# Reading an antibody interface through its mutations

The target was a bacterial multi-ubiquitin domain-containing protein: MSAGRKIMIYVRGRKHEAQEEQISYDEVVNLGYPNGKHGPLYEYDVTWTDGPRGEEEGILKEGEETKIIEGMRFNVKFTDKS

The starting antibody Fv, numbered sequentially along each chain, was: VH: DVQLQESGPGLVKPSQSLSLTCSVTGYSSTSGFFWNWIRQFPGNKLEWMGYIYPGGIILYNPSLKNRVSITRDTSKNQFFLKLNSVTAEDTARYYCTRTENGENYWGQGTLVTVSA VL: DIVMTQSQKFMSTSVGDRVSITCKASQNVEFLLAWYQQKPGQSPKLLIYSKNDRYTGVPDRFTGSGSGTDFTLTINNMKSEDLADYFCQQSDDWPYTFGAGTKLELK

This is the structural model for those sequences.
Amino acid sequence: MSAGRKIMIYVRGRKHEAQEEQISYDEVVNLGYPNGKHGPLYEYDVTWTDGPRGEEEGILKEGEETKIIEGMRFNVKFTDKS
Amino acid sequence: DVQLQESGPGLVKPSQSLSLTCSVTGYSSTSGFFWNWIRQFPGNKLEWMGYIYPGGIILYNPSLKNRVSITRDTSKNQFFLKLNSVTAEDTARYYCTRTENGENYWGQGTLVTVSA
Amino acid sequence: DIVMTQSQKFMSTSVGDRVSITCKASQNVEFLLAWYQQKPGQSPKLLIYSKNDRYTGVPDRFTGSGSGTDFTLTINNMKSEDLADYFCQQSDDWPYTFGAGTKLELK
């Protein structure tokens, strides 16, 4: 049995194992708010800290992916715009 | 519609490993859903064991003390639970579920008894 | 772990009644609260997610309310097919924990 590469990241303070070196906005949102609200009146703002050198902090926008490294932390803020 | 079916040995001896397969049939063209393992003990207590999410992203219940692993085979529409070093306290009905994107599907569950 | 408390293990009710089942979280879980129904011999079925959103096909006599730590599932005009066990679950922080359940019974 071969083990894939594992990268440990945090989403809303929750430790996750990731097997790929990138993560998308949609993936982070769903990991942060499982069974959360979706639709045009609901917004999720995704940011990170402890990212790669030179990009230690950042904003992940809808439709984007970002590289992940060990210990990278994602924060997800929910806004109800109704 | 999506259907899930758990399979595996119904009887496991203490200290051995419990291995279960979730087979997925039917089709709903969606991505971004969680594949969970949840067990129900005698007395009806429910416990979430962990999930795997597309891209191989995994979260485990820390109470299982690294005894648990969840893997998948996307070519066969299957995902798997392995629980090591079982005791009688692991006797339960084990469910696989698919959640998110407006979906919530459960298998019928499979009873696993841990007994000498 | 976040403890989900359903203070009433059993509730006696009659067809046509309004029934309220409560669930209290040991800490704020925001809106990440779900309700499941389980009938004998069946797997749990989702009724409510995100505290107050009805799952597809769930009759509108089922409503969810509350926020933060205190949540309620209300069944208006209870029907015989609603006799079941009801569980709350939070998905705010892992492990994602369930309440111990409330069984609805006929008087």

All structures here were predicted, and every binding outcome was computed from them rather than measured.

## Around target His16 and the Tyr33–His38 loop

Predicted binding after VH Y51L/VL D93L was far worse than that of the starting design, which remained the running best. VH Tyr51 had hydrogen-bonded to target His16 and rested against target Leu31, while VL Asp93 had formed a salt bridge with target Arg14. Leucine could supply neither polar interaction, a plausible reason for the decline, although the variant could not be placed reliably on the target.

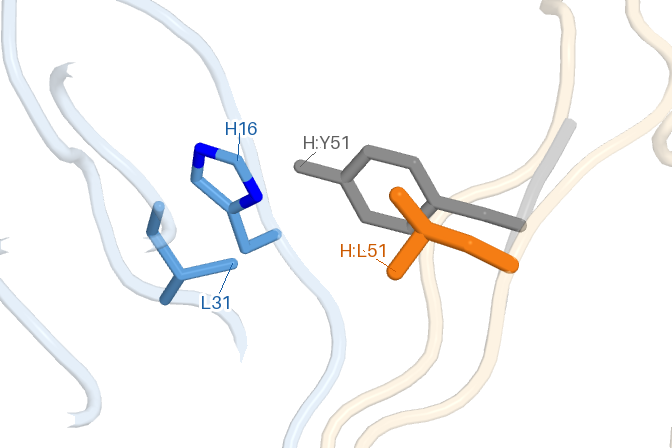
VH Y51L is shown with the old side chain in gray, the new one in orange, and target His16 and Leu31 in blue. The close-ups each come from a single predicted structure, whose polar contacts are dashed; only those that persist from model to model count as bonds in the text.

When VL L32Y/S50L/N52R was applied, predicted binding strengthened, and this variant became the running best. VL Tyr32 kept the contact with target Tyr33 and also reached Asn35. VL Leu50 gave up a hydrogen bond to the target Asn35 backbone but stayed against Lys37, while VL Arg52 lost the bond to that lysine. Target Asn35 also gained contacts with VH Glu100, VH Asn101 and VL Ser91, so a closer fit around it may have outweighed the losses.

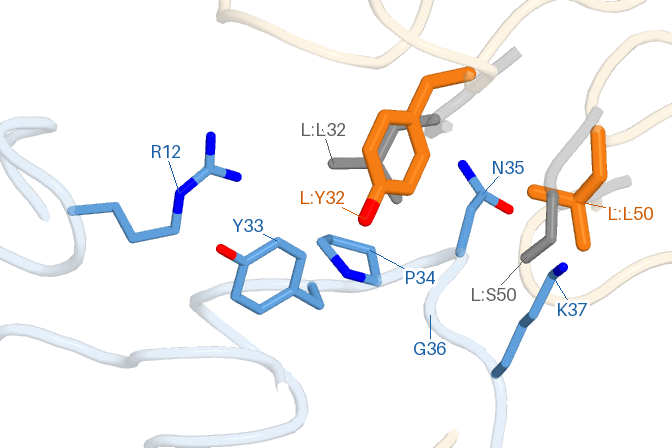
VL L32Y/S50L is shown beside target Tyr33, Asn35 and Lys37.

The VH G55A/N101H variant showed greatly reduced binding in the prediction. VH Ala55 settled against target Glu20, but VH His101 lost the backbone hydrogen bond to target Asn35. VH Glu100 and VL Tyr32 also lost their packing against that asparagine, suggesting that the hold on the loop had loosened.

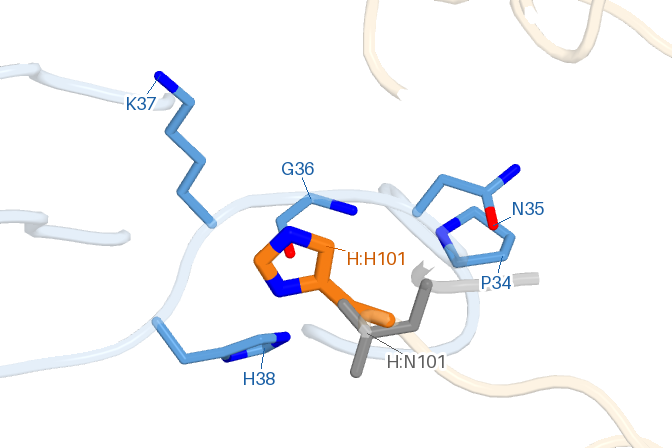
VH N101H is shown along the target loop from Pro34 to His38.

## Target Glu27–Leu31 and the neighboring strand

Applied to the running best, VH F34Y/Y60F was predicted to be highly detrimental to binding. VH Phe34 had lain against target Asn30, Leu31 and Pro34, whereas VH Tyr60 had only grazed target Glu17. An added hydroxyl may have been hard to bury beside leucine and proline, but no dependable model of the complex emerged to check this.

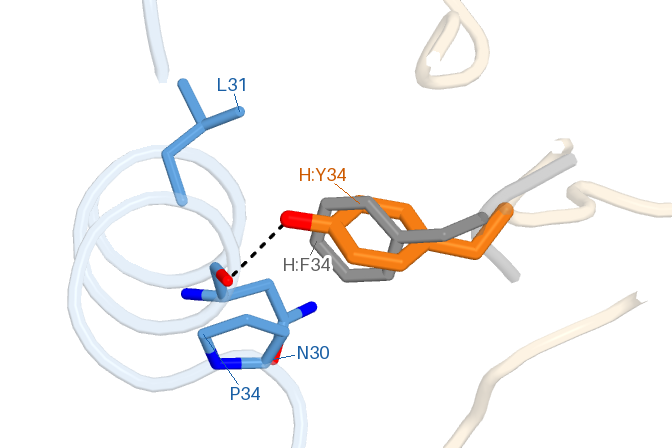
VH F34Y is shown with target Asn30, Leu31 and Pro34.

VH G55T/Y60H probably left the antibody binding more tightly, according to the prediction, and both mutations were carried forward. Where glycine had only skirted target Gln19 and Glu20, VH Thr55 packed against target Glu27 and hydrogen-bonded to it. VH His60 turned a marginal contact with target Glu17 into a hydrogen bond. Giving each carboxylate a donor apparently outweighed the loss of the salt bridge between VL Asp92 and target Arg12. VH Phe33 also gained contact with target Asn30 and Pro34.

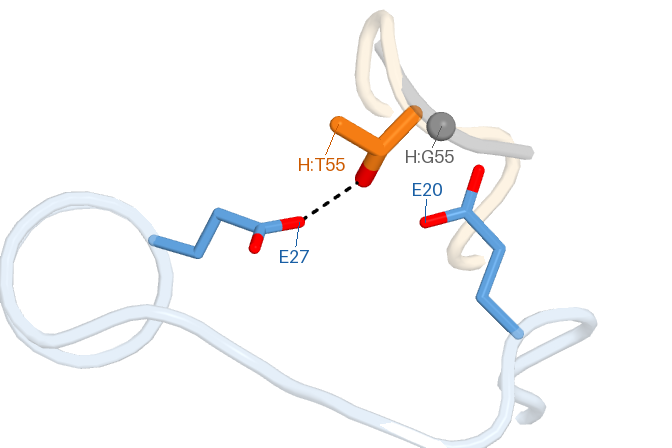
VH G55T is shown near target Glu20 and Glu27.

VH G56T/VH L59F/VL D93F sharply weakened predicted binding. VH Thr56 added a backbone hydrogen bond with target Gln19, and VH Phe59 reached target Arg14 as well as His16. However, VL Phe93 replaced the salt bridge to target Arg14 with packing against Arg12 and Arg14, and VH Phe33 lost its recent contacts. The added packing may have been poor compensation for a charge pair.

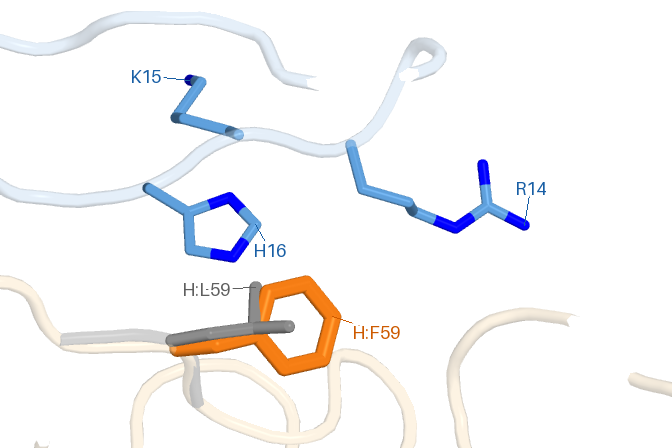
VH L59F is shown beside target Arg14, Lys15 and His16.

Computed binding after VH Y53F/T55Y was far worse than that of the running best. VH Tyr53 had covered target Glu27, Asn30 and Leu31 and hydrogen-bonded to Asn30. Phenylalanine lacked its hydroxyl, while tyrosine may have been too long to reproduce the bond from VH Thr55 to target Glu27. The new arrangement was too uncertain to distinguish these explanations.

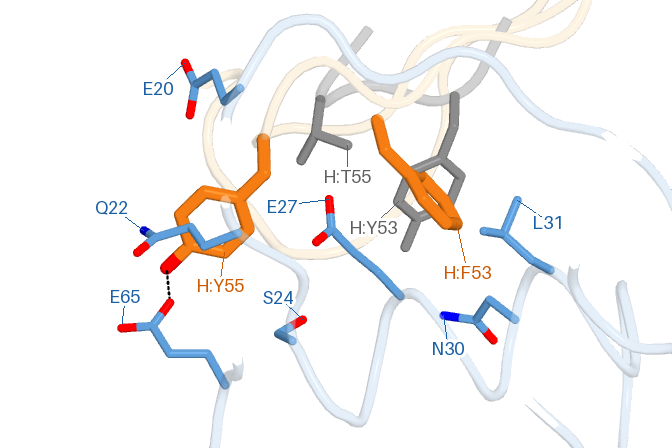
VH Y53F/T55Y is shown with nearby target residues, including Glu27, Asn30 and Leu31.

## The surface around target Pro34 and Asn35

When VH Y53L/VH E100Y/VL W94Y was applied, predicted binding weakened greatly. VL Trp94 had spanned target Arg14, Leu31, Gly32 and Pro34, VH Glu100 had met target Pro34 and Asn35, and VH Tyr53 had held the target helix. Shrinking both aromatic residues may have removed too much surface, though the model gave no trustworthy picture of the new contacts.

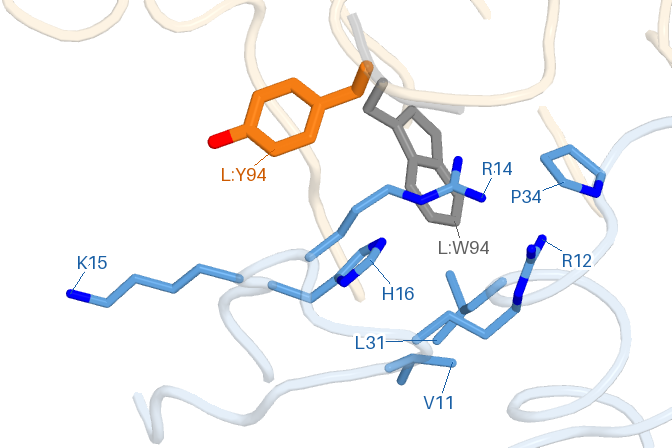
VL W94Y is shown among target residues including Arg14, Leu31 and Pro34.

The VH F33A/E100Y/N101Q variant showed much poorer predicted binding. VH Ala33 lost the ring's contacts with target Asn30 and Pro34, and VH Tyr100 only brushed Asn30, leaving target Pro34 and Asn35. VH Gln101 hydrogen-bonded to target His38 in place of Asn35. Together, the mutations seemed to release the middle of the loop.

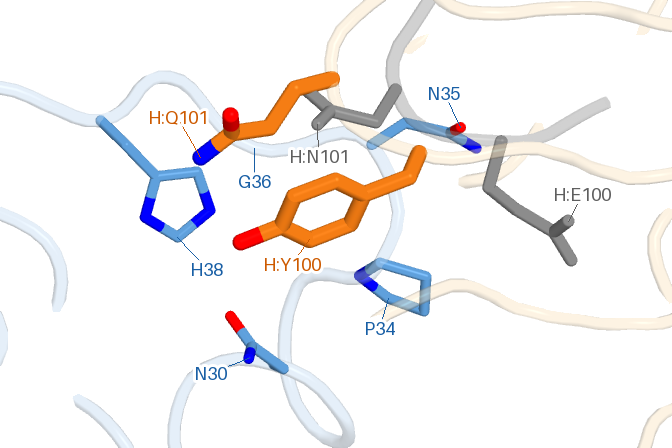
VH E100Y/N101Q is shown with target Asn30, Pro34, Asn35 and His38.

Applied to the running best, VH T55I/VL Y96E was predicted to be strongly detrimental. VH Ile55 touched target Glu20 and Glu27 but could not keep threonine's hydrogen bond, leaving a nonpolar group between acids. VL position 96 stayed marginal, near target Pro34 before and Asn35 afterward, so its contacts explained little. Lost packing by VH Phe33 and VH Ile57 may also have contributed.

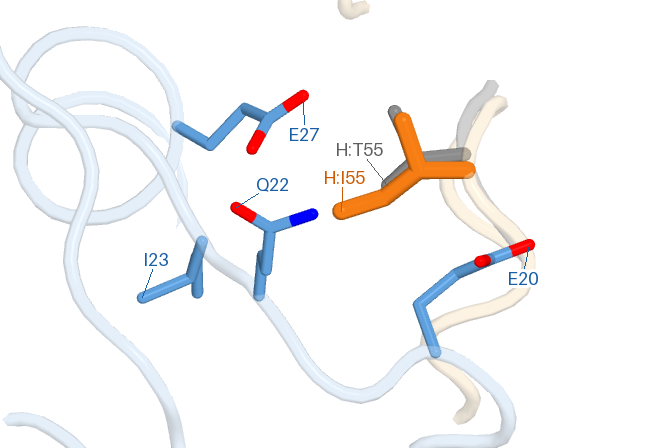
VH T55I is shown near target Glu20, Ile23 and Glu27.

VH G102R/VL Y32W probably left the antibody binding far less tightly, as modelled. VH Arg102 found no lasting partner where glycine had been close to target Asn35. VL Trp32 kept target Tyr33 but exchanged Asn35 for Gly36, and VH Glu100 lost its packing against the loop. The bulkier residues may have disturbed the fit, despite a salt bridge gained between VL Asp53 and target Lys37.

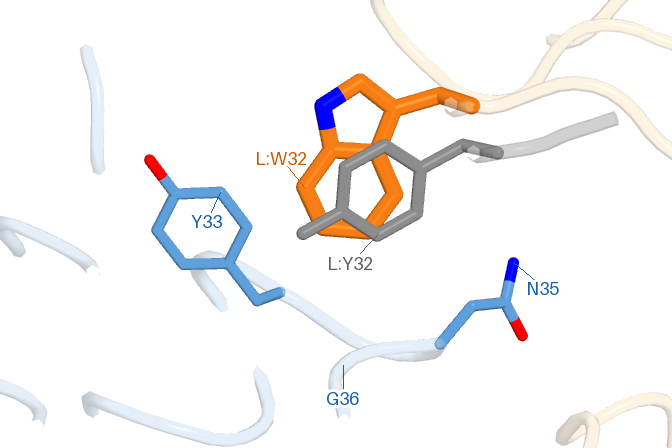
VL Y32W is shown beside target Tyr33, Asn35 and Gly36.

Expected binding after VH L59I/VL Y32I was far below that of the running best. VH Leu59 had leaned on target His16, and VL Tyr32 on target Tyr33 and Asn35. Isoleucine, which branches close to the backbone and has no ring, may have fitted poorly at either site, but the bound geometry remained unresolved.

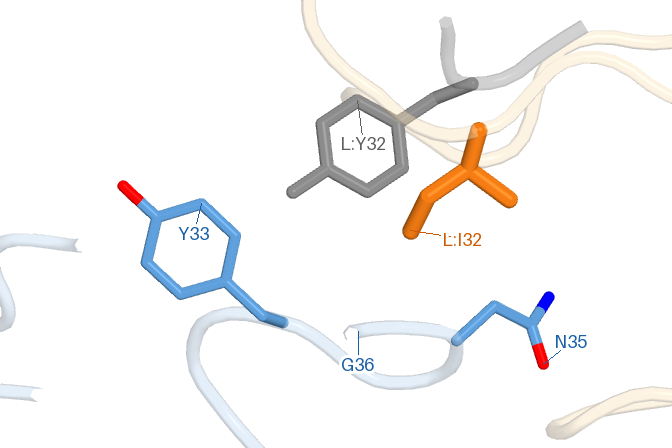
VL Y32I is shown with target Tyr33, Asn35 and Gly36.

When VH N101Q/VL D92N was applied, predicted binding strengthened, giving a new running best. VH Gln101 retained the backbone hydrogen bond to target Asn35, packed against it, and added hydrogen bonds to the backbone of target Pro34 and Gly36. VL Asn92 simply preserved the backbone bond to target Arg12. Glutamine's extra reach was therefore the likelier explanation, though it was not isolated. Alongside VH F33A/E100Y, the same glutamine had turned toward target His38, suggesting that its value depended on its neighbors.

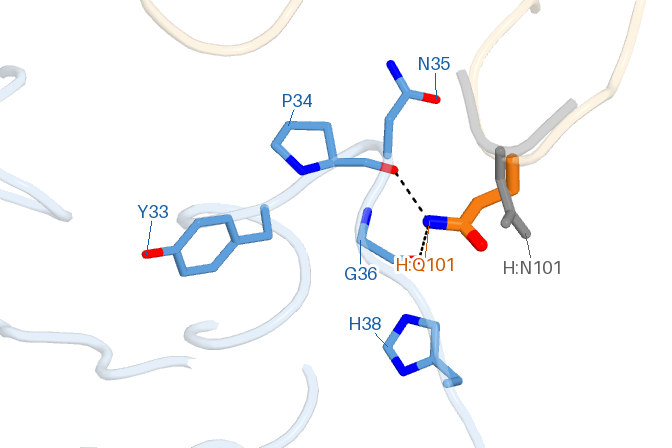
VH N101Q is shown beside target Pro34, Asn35 and Gly36.

## VH Tyr53 and the target helix

The VH G32A/VH Y53L/VL S91L variant showed greatly reduced predicted binding. VH Leu53 kept target Glu27 and Leu31 but lost Asn30, and VL Leu91 lost serine's hydrogen bond to target Asn35. VH Ala32 made a new backbone bond to target Asn30, yet the antibody shifted on the target, perhaps because the lost polar contacts had helped position it.

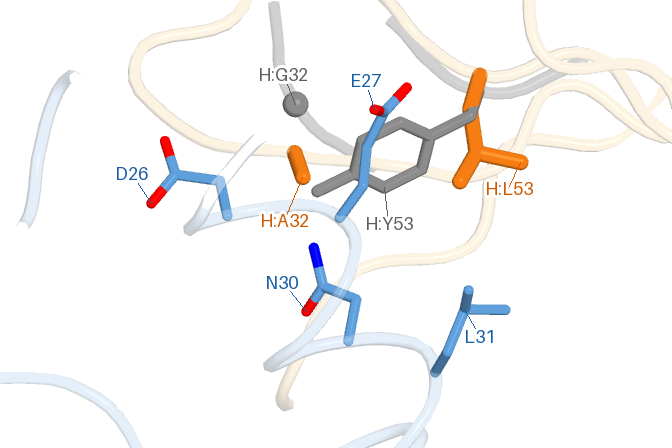
VH G32A/Y53L is shown near target Glu27, Asn30 and Leu31, with the old binder laid onto the new pose.

Applied to the running best, VH Y53L/T55S/L59Q was predicted to be very detrimental. VH Leu53 again lost target Asn30, while VH Ser55 kept the hydrogen bond to target Glu27 without threonine's packing. VH Gln59 stayed against target His16 and bonded to the Lys15 backbone, and VH Arg72 gained a salt bridge with target Glu20. These additions apparently could not offset thinner coverage of the helix.

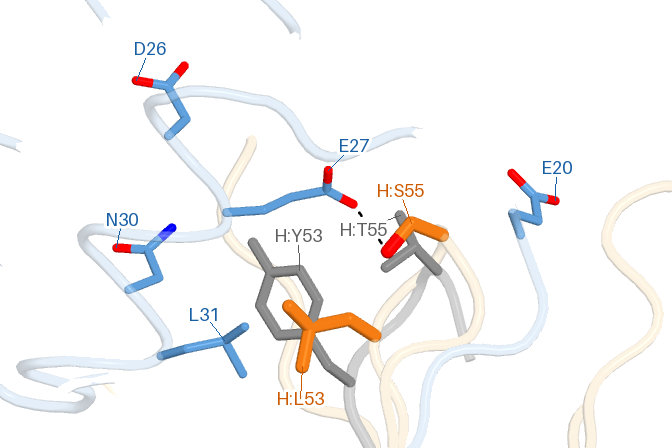
VH Y53L/T55S is shown with target Glu20, Glu27, Asn30 and Leu31.

## The whole interface

The best design combined VH G55T/Y60H/N101Q with VL L32Y/S50L/N52R/D92N and was predicted to bind far better than the start: VH: DVQLQESGPGLVKPSQSLSLTCSVTGYSSTSGFFWNWIRQFPGNKLEWMGYIYPTGIILHNPSLKNRVSITRDTSKNQFFLKLNSVTAEDTARYYCTRTEQGENYWGQGTLVTVSA VL: DIVMTQSQKFMSTSVGDRVSITCKASQNVEFYLAWYQQKPGQSPKLLIYLKRDRYTGVPDRFTGSGSGTDFTLTINNMKSEDLADYFCQQSNDWPYTFGAGTKLELK

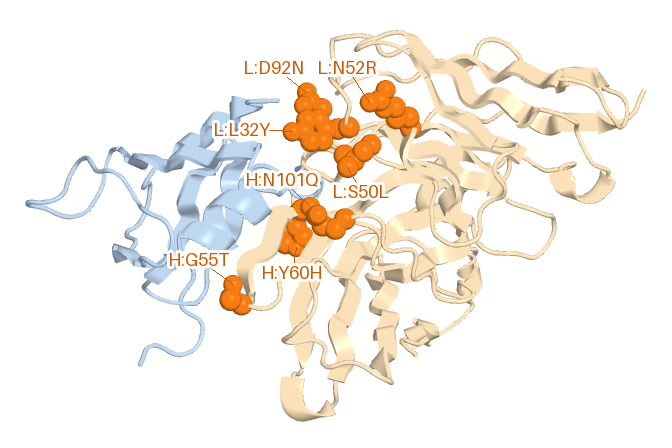
The final complex is shown with the target in pale blue, the binder in pale orange, and side chains that differ from the start as orange spheres.

Because mutations always came in groups, preferences at single positions remained inferences. Over the target helix and Pro34, the predictions favored broad aromatic surfaces from VH Phe33, VH Phe34, VH Tyr53 and VL Trp94, with the tyrosine also bonding to target Asn30. Target Glu27 and Glu17 suited hydrogen-bond donors, supplied by VH Thr55 and VH His60.

Along the target strand, the favored design surrounded His16 with VH Tyr51 and the aliphatic VH Ile57 and VH Leu59, and paired target Arg14 with the acidic VL Asp93. The loop around target Asn35 suited hydrogen bonds from VH Gln101 and VL Ser91, supported by packing from VH Glu100, VL Tyr32 and VL Leu50.

The predictions disfavored combinations that shrank the central aromatics, added still more bulk beside target Asn35, or put nonpolar side chains in place of the polar partners of target Arg14, His16, Glu27 and Asn30.